# Tuning a minibinder against a RES domain-containing protein

The target is a RES domain-containing protein from Gammaproteobacteria.

Target sequence: MTKVAWRISNYTDLSGIGGTITAGRWHHKGQPVVYLADSPATALLEVLVHFEMSIDELPDQFTLLRVELPSSASEMSVEASLPEAWPQQQQLTRSLGSQWLNESNSLLLKVPTVIVPHNCNYLFNPRHPDASLARLSVEQFPLDLRLIG

Starting binder sequence: SQEERIRAIRIEAIKALIEYTKKELKKAEKEGKGQEEAIKAYKGLLDFFDNTDLYALAASELFKILASTLRTLKAVQ

Computed backbone of the complex, before any changes:
């Protein structure tokens, strides 16, 4: 089954350069990684959760990335080994994701979300040999369309 | 169409946030002690959602409301 994952980002490629600049919940600073969501709505909420700018400075549109992955894309999961309070244990989650990145045994790591517990996120490892199999589509998520508003 | 997709994404995000807020309220009420500030905040958010037609807003106003809601949730957790 082809898998489709989503990201809202001004980085319109899958190089993971943002991960080298800033640590995240699942990785230490300096590691290339792309965070993907299982739906566009999850991607939107994830971007807004980490939004550090003034609310008055929120952009009027977002860049939406659609990432299509073949069914052969390797995937691991950490969900079964997480404690209930994992959202507050960033040292643990960073260690788990960074270990997965270093080992490079799969293209994707399935991780739980904080806001949407029945949905998930994926970490995508740009250095994995199968990273080149991903197909990326870039589109604008337009605001204030005449027909909508 | 693109417009239908955008509307569906907005609807899904709104529903997820409301559902999450309700779940966190139930969790805080079950715990009780030490949760009074959080309970008040969650109830205030749900009352706001009930009295605002979130689906009629322009996307920029909706995103500001979603971001503000998420900040409130983080502040009480």
């Amino acid at each position: 089954m082809t898998k489709v994952a989503w990201r809202i980002s001004n980085y319109t490629d899958l190089s993971g350069i943002g991960g080298t600049i800033t640590a995240g919940r699942w990785h230490h600073k300096g590691q290339p990684v792309v965070y993907l969501a299982d739906s566009p709505a999850t991607a939107l909420l994830e971007v807004l959760v980490h939004f550090e700018m003034s609310i008055d400075e929120l952009p009027d549109q977002f860049t939406l990335l659609r990432v299509e992955l073949p069914s052969s894309a390797s995937e691991m999961s950490v969900e079964a080994s997480l404690p209930e309070a994992w959202p507050q244990q960033q040292q643990l989650t960073r260690s788990l994701g960074s270990q997965w990145l270093n080992e490079s045994n799969s293209l994707l790591l399935k991780v739980p979300t904080v806001i949407v517990p029945h949905n998930c996120n994926y970490l995508f490892n740009p250095r994995h040999p199968d990273a080149s199999l991903a197909r990326l589509s870039v589109e604008q998520f337009p605001l204030d369309l005449r027909l909508i508003g | 169409s693109q417009e239908e997709r955008i509307r569906a994404i907005r609807i899904e995000a709104i529903k997820a946030l409301i559902e999450y807020t309700k779940k966190e309220l139930k969790k805080a009420e079950k715990e009780g002690k030490g949760q009074e500030e959080a309970i008040k905040a969650y109830k205030g958010l749900l009352d706001f959602f009930d009295n605002t037609d979130l689906y009629a807003l322009a996307a920029s106003e909706l995103f500001k409301i979603l971001a503000s809601t998420l900040r409130t949730l983080k502040a009480v957790q």

Every structure and every effect on binding described here comes from a computer prediction of the interface, not from a measurement.

## Trial 1: I6T

The binder's I6, in helix 1, rests against target F141 and P142. Compared with the starting design, I6T is predicted to bind better, and it is carried forward.

Threonine only grazes P142, and the binder shifts. Binder I9 reaches target L44, binder L17 meets target L45, and binder R10 hydrogen-bonds to the backbone of target P142, while some contacts with target A41 and L143 disappear. The smaller side chain may let the helix settle more favorably.

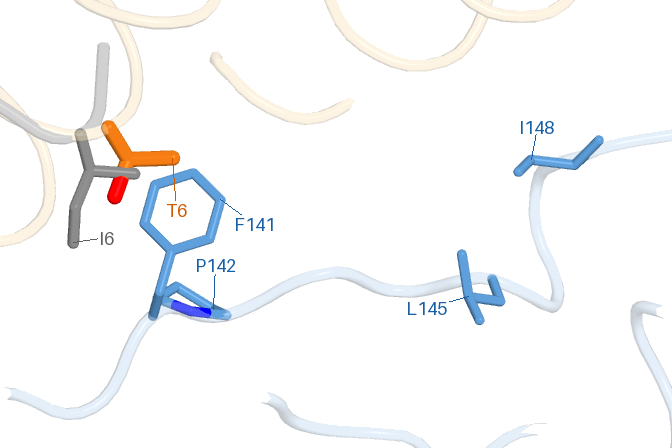
I6T with target F141, P142, L145 and I148, showing the old side chain in gray, the new one in orange and target residues in blue. Here and below, any dashes link polar atoms that lie close in one sampled model; the discussion ignores those that don't recur across predictions.

## Trial 2: A67I

In binder helix 3, A67 touches target I148. A67I is expected to strengthen the complex, and it joins I6T in the best design so far.

Isoleucine reaches target L48 and I55, and binder R71 now lies against target M53, although binder F63 loses target D144 and L147. The larger side chain probably covers hydrophobic surface that alanine cannot reach.

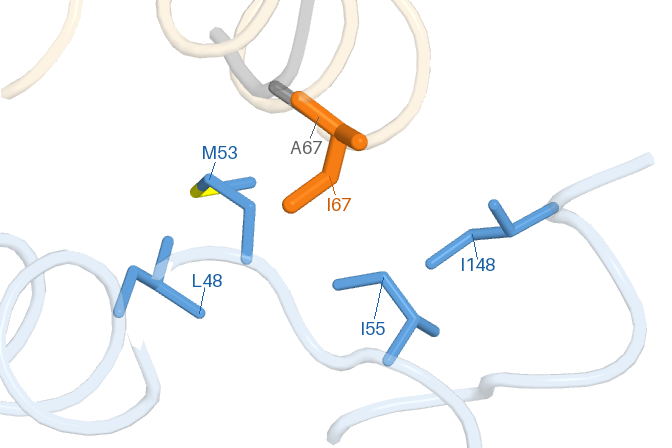
A67I among target L48, M53, I55 and I148.

## Trial 3: I9Y and L70Q

Binder I9 sits against target P40, L44 and F141, while binder L70 contacts target L48. When I9Y and L70Q are modeled together, the complex is greatly destabilized.

The binder can no longer be placed reliably. Tyrosine may crowd its site, and glutamine may be too polar for its leucine neighbor, but their effects cannot be separated.

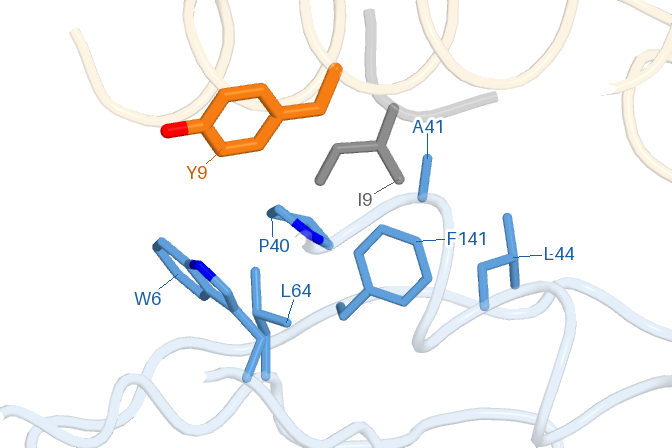
I9Y laid onto the earlier design's pose, near target P40, A41, L44 and F141.

## Trial 4: R71Y

R71, late in binder helix 3, leans on target M53. With R71Y installed, the design is predicted to be a poorer binder than the best so far.

Tyrosine hydrogen-bonds to the backbone of M53, while binder I9 loses target L44. That contact also disappears in variants that suffer no penalty, so the contacts offer no clear explanation.

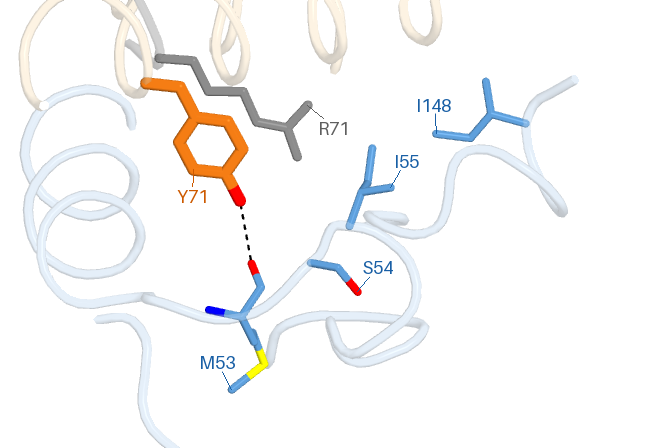
R71Y beside target M53, S54, I55 and I148.

## Trial 5: A13E

A13, in binder helix 1, tucks against target A41 and L45. Carrying A13E, the binder is expected to attach far less firmly.

No dependable binding arrangement emerges. Alanine's methyl group suits a close, nonpolar contact, and glutamate probably brings both too much bulk and a charge that is costly to bury.

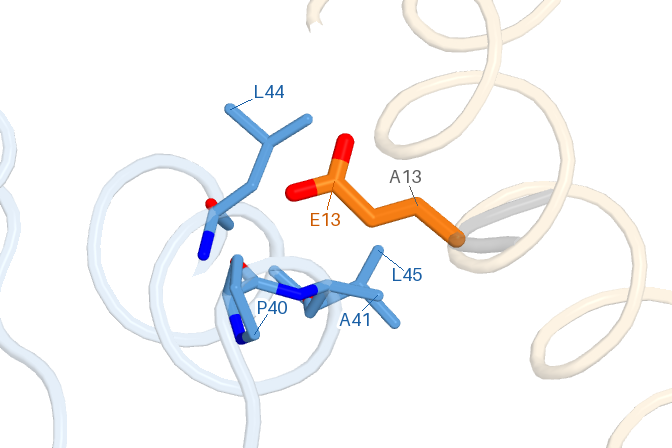
A13E laid onto the earlier design's pose, with target P40, A41, L44 and L45.

## Trial 6: I9V

This mutation trims one carbon from binder I9, which touches target P40, L44 and F141. In the prediction, the binder bearing I9V engages the target less tightly than the best design so far does.

Valine keeps the same partners, so their identity does not explain the decline. It may simply fill the space between them less completely.

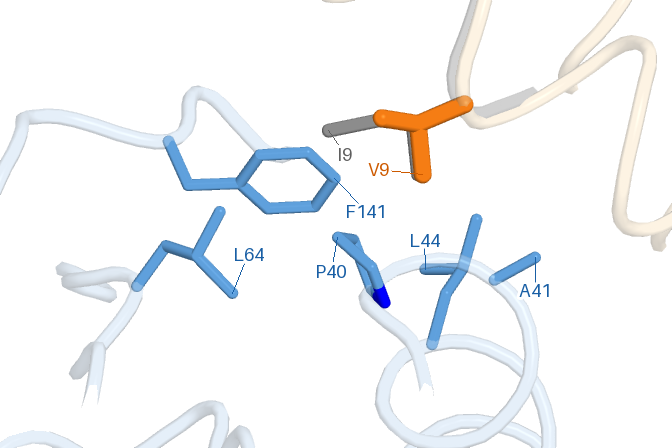
I9V facing target P40, A41, L44, L64 and F141.

## Trial 7: R5V and I9F

Binder R5 lies along target E139 and forms a salt bridge with it. One helical turn away, binder I9 contacts target P40, L44 and F141. Against the best design so far, R5V with I9F is computed to be far worse.

Valine loses the salt bridge and only brushes target F141. Phenylalanine keeps P40 and F141 but trades target L44 for L64. A new salt bridge from binder K74 to target E52 does not compensate. The lost charge pair, the bulky ring or both could be responsible.

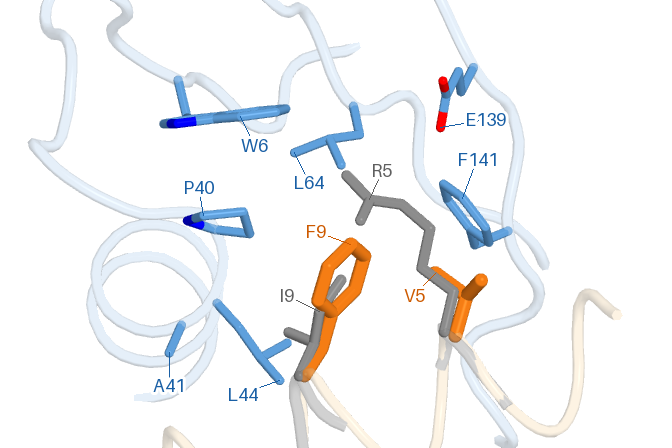
I9F and R5V with target P40, L44, L64, E139 and F141.

## Trial 8: R5K and R71M

Two binder arginines change: R5, paired with target E139, and R71, resting on target M53. Together, R5K and R71M are expected to weaken the complex severely.

Neither new side chain holds a lasting contact. The binder shifts, separating its Q2 from target P142 and its I67 from target I55. Lysine keeps the positive charge, so arginine's reach and shape may matter, though the second mutation clouds that inference.

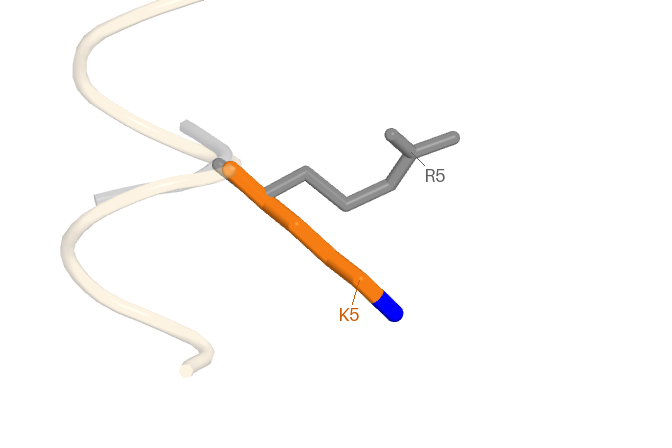
R5K with the old binder laid onto the new pose and no target residue close enough to draw.

## Trial 9: R5E and A16N

Binder R5 pairs with target E139, while binder A16 only skims target L45, V116 and P117. When R5E and A16N are modeled, the complex is strongly destabilized.

Asparagine settles against V116, and binder I9 loses target L44. The new glutamate puts a negative charge close to E139. Turning attraction into repulsion is a likely cause, although neither mutation is tested alone.

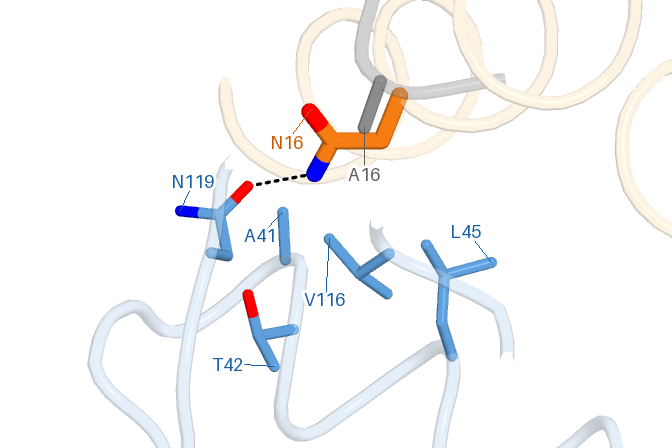
A16N near target A41, T42, L45, V116 and N119.

## Trial 10: Q2V

Near the binder's N-terminus, Q2 hydrogen-bonds to the backbone of target Q140 and touches target P142. With Q2V installed, the design is predicted to be a roughly equivalent binder, and the mutation is not kept.

Valine retains P142 without the hydrogen bond, and binder I67 and R71 lose target I55 and M53, respectively. The bond may be worth little because water can replace it.

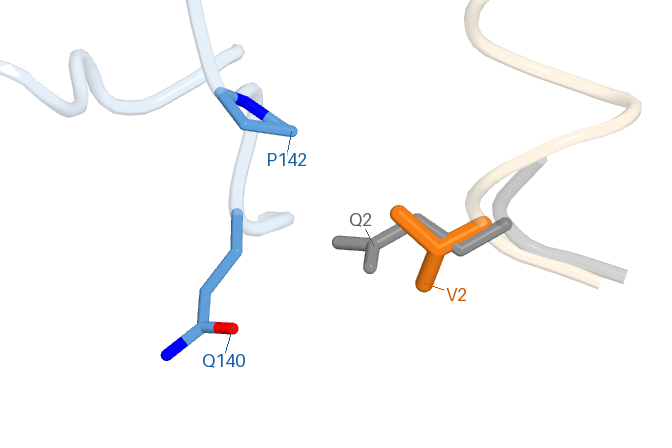
Q2V beside target Q140 and P142.

## Trial 11: Q2T and L70E

Binder Q2 contacts target Q140 and P142, and binder L70 lies against target L48. Carrying Q2T and L70E, the binder is expected to hold on much less firmly.

The prediction finds no trustworthy placement. Since position 2 tolerates valine, suspicion falls on the charge introduced beside L48. Both polar replacements of L70 accompany large losses, but each comes with another mutation.

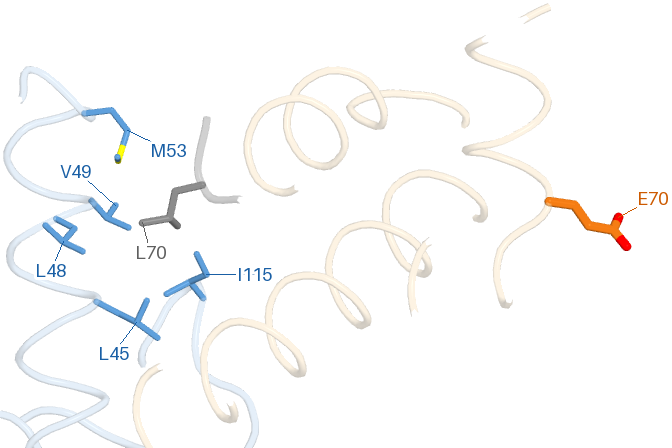
L70E laid onto the earlier design's pose, among target L45, L48, V49, M53 and I115.

## Trial 12: L17P

L17, within binder helix 1, touches target L45. The binder bearing L17P is predicted to engage the target less tightly than the best design so far.

Proline still touches L45, and binder E12 gains target A41, but binder I9 and I67 lose target L44 and I55. Proline lacks the backbone NH needed for helical hydrogen bonding, so it may strain the helix.

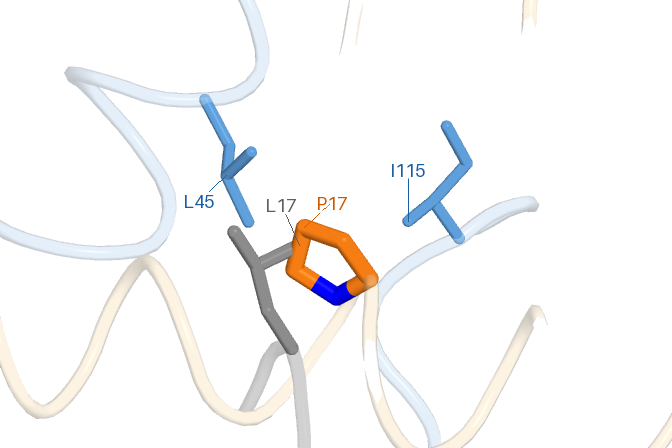
L17P next to target L45 and I115.

## Trial 13: A16Y and K23I

Binder A16 makes only glancing contact with target L45, V116 and P117, and binder K23 has no consistent partner on the target. Compared with the best design so far, A16Y with K23I is computed to be better, and both are carried forward.

Tyrosine spreads over target A41, L45, V116 and N119 and hydrogen-bonds to N119, while isoleucine meets target P117. Binder E12 and F63 gain target A41 and D144, while binder Q2, I67 and R71 lose target P142, I55 and M53, respectively. Both new side chains plausibly cover underused surface, so neither earns the credit alone.

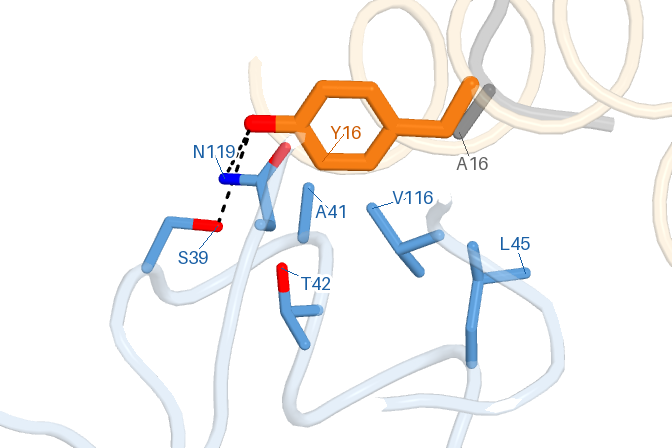
A16Y with target A41, T42, L45, V116 and N119.

## Trial 14: L66I

L66, in binder helix 3, rests on target L48. L66I is expected to leave the strength of the complex about unchanged, and it is not adopted.

Isoleucine lightly brushes target L44, L45 and L48. Binder R5 and I9 lose some packing, and binder R10 loses its salt bridge with target D144. Position 66 seems to tolerate a looser hydrophobic fit.

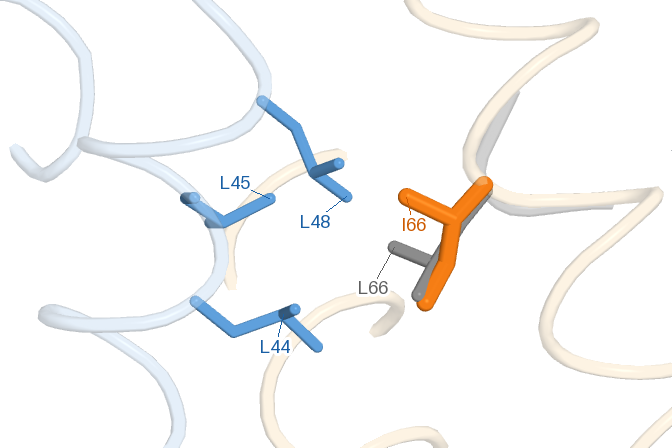
L66I opposite target L44, L45 and L48.

## Trial 15: R10Y

Binder R10 hydrogen-bonds to the backbone of target P142 and forms a salt bridge with target D144. When R10Y is modeled, the stability of the complex is essentially unaffected, so arginine stays.

Tyrosine lies against target L44 and F141 instead, while binder R5, I9 and F63 each give up some packing. New aromatic contact may roughly repay the lost interactions.

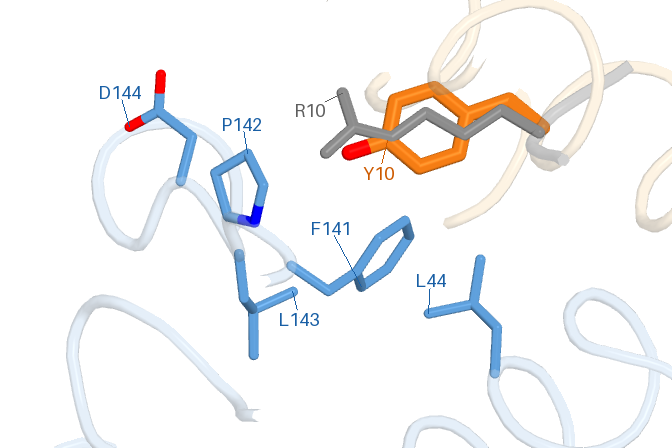
R10Y near target L44, F141, P142 and D144.

## Trial 16: I9R

Binder I9 now nestles among target P40, A41, L44 and F141. With I9R installed, the design is predicted to be a far inferior binder.

No convincing bound arrangement is found. A long, charged side chain probably cannot fit this nonpolar hollow. Together with the valine result, this suggests that both size and hydrophobicity matter here.

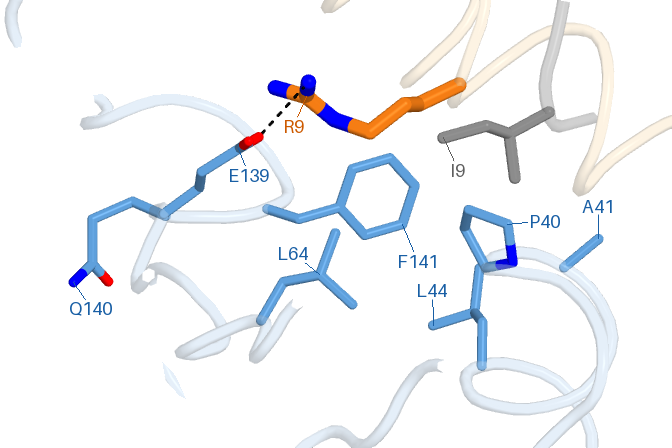
I9R laid onto the earlier design's pose, with target P40, A41, L44, E139 and F141.

## Trial 17: R10Y and L17I

Binder R10 makes polar contacts with target P142 and D144, and binder L17 touches target L45 and I115. Carrying R10Y and L17I, the binder is expected to attach about as firmly as the best design so far, and neither mutation is kept.

Tyrosine again finds target L44 and F141, and isoleucine keeps leucine's partners. Because R10Y alone is also neutral, position 17 appears to accept either leucine or isoleucine.

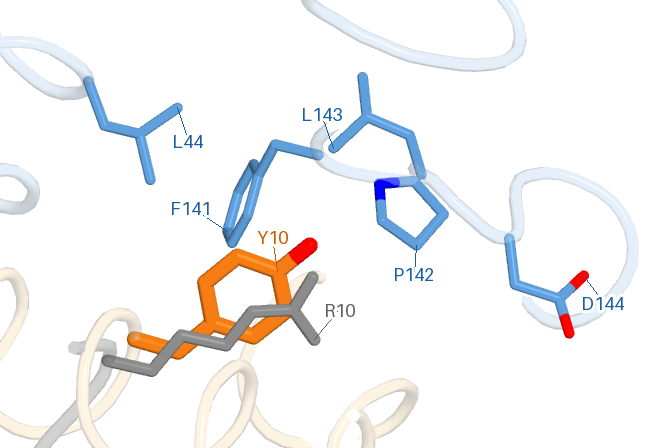
R10Y alongside target L44, F141, P142, L143 and D144.

## Trial 18: S60P

S60, early in binder helix 3, sits just within reach of target D144 and L147. The binder bearing S60P is predicted to engage the target about as tightly as the best design so far, so serine remains.

Proline makes fuller contact with both, amid gains and losses elsewhere that may cancel out. Proline is generally easier to accommodate near the start of a helix, which could explain the contrast with L17P.

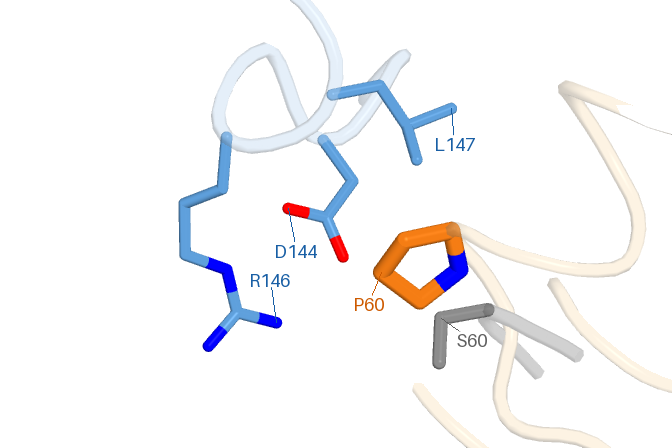
S60P beside target D144, R146 and L147.

## What this target wants from a binder

The best design overall comes from trial 13 and carries I6T, A16Y, K23I and A67I. It is predicted to bind far better than the starting design, with a confidently modeled interface.

Final binder sequence: SQEERTRAIRIEAIKYLIEYTKIELKKAEKEGKGQEEAIKAYKGLLDFFDNTDLYALAASELFKILISTLRTLKAVQ

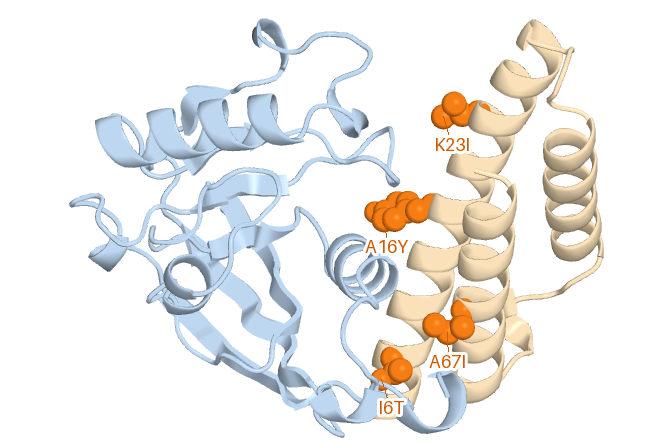
The whole final complex, with the target in pale blue, the binder in pale orange and side chains that differ from the start as orange spheres.

The predictions favor a largely hydrophobic face built from binder helices 1 and 3. On helix 1, they favor isoleucine at position 9 against target P40, A41, L44 and F141, a small alanine at 13, and leucine or isoleucine at 17. Threonine is preferred to isoleucine at 6. Tyrosine at 16 and isoleucine at 23, tested only together, join binder Y20 along the target loop from I115 to N119.

On helix 3, binder F63, L66, I67 and L70 gather around target L48, and isoleucine is favored over alanine at 67. Among the charged binder residues, R5 looks worth keeping opposite target E139, although it is never changed alone, and arginine is preferred to tyrosine at 71. Binder positions 2, 10, 60 and 66 tolerate the replacements tried.

The predictions argue against arginine or the smaller valine at binder position 9, glutamate at 13 and proline at 17. Less certainly, because the evidence comes from paired mutations, they also discourage aromatic rings at 9, polar side chains at 70 and a negative charge facing target E139.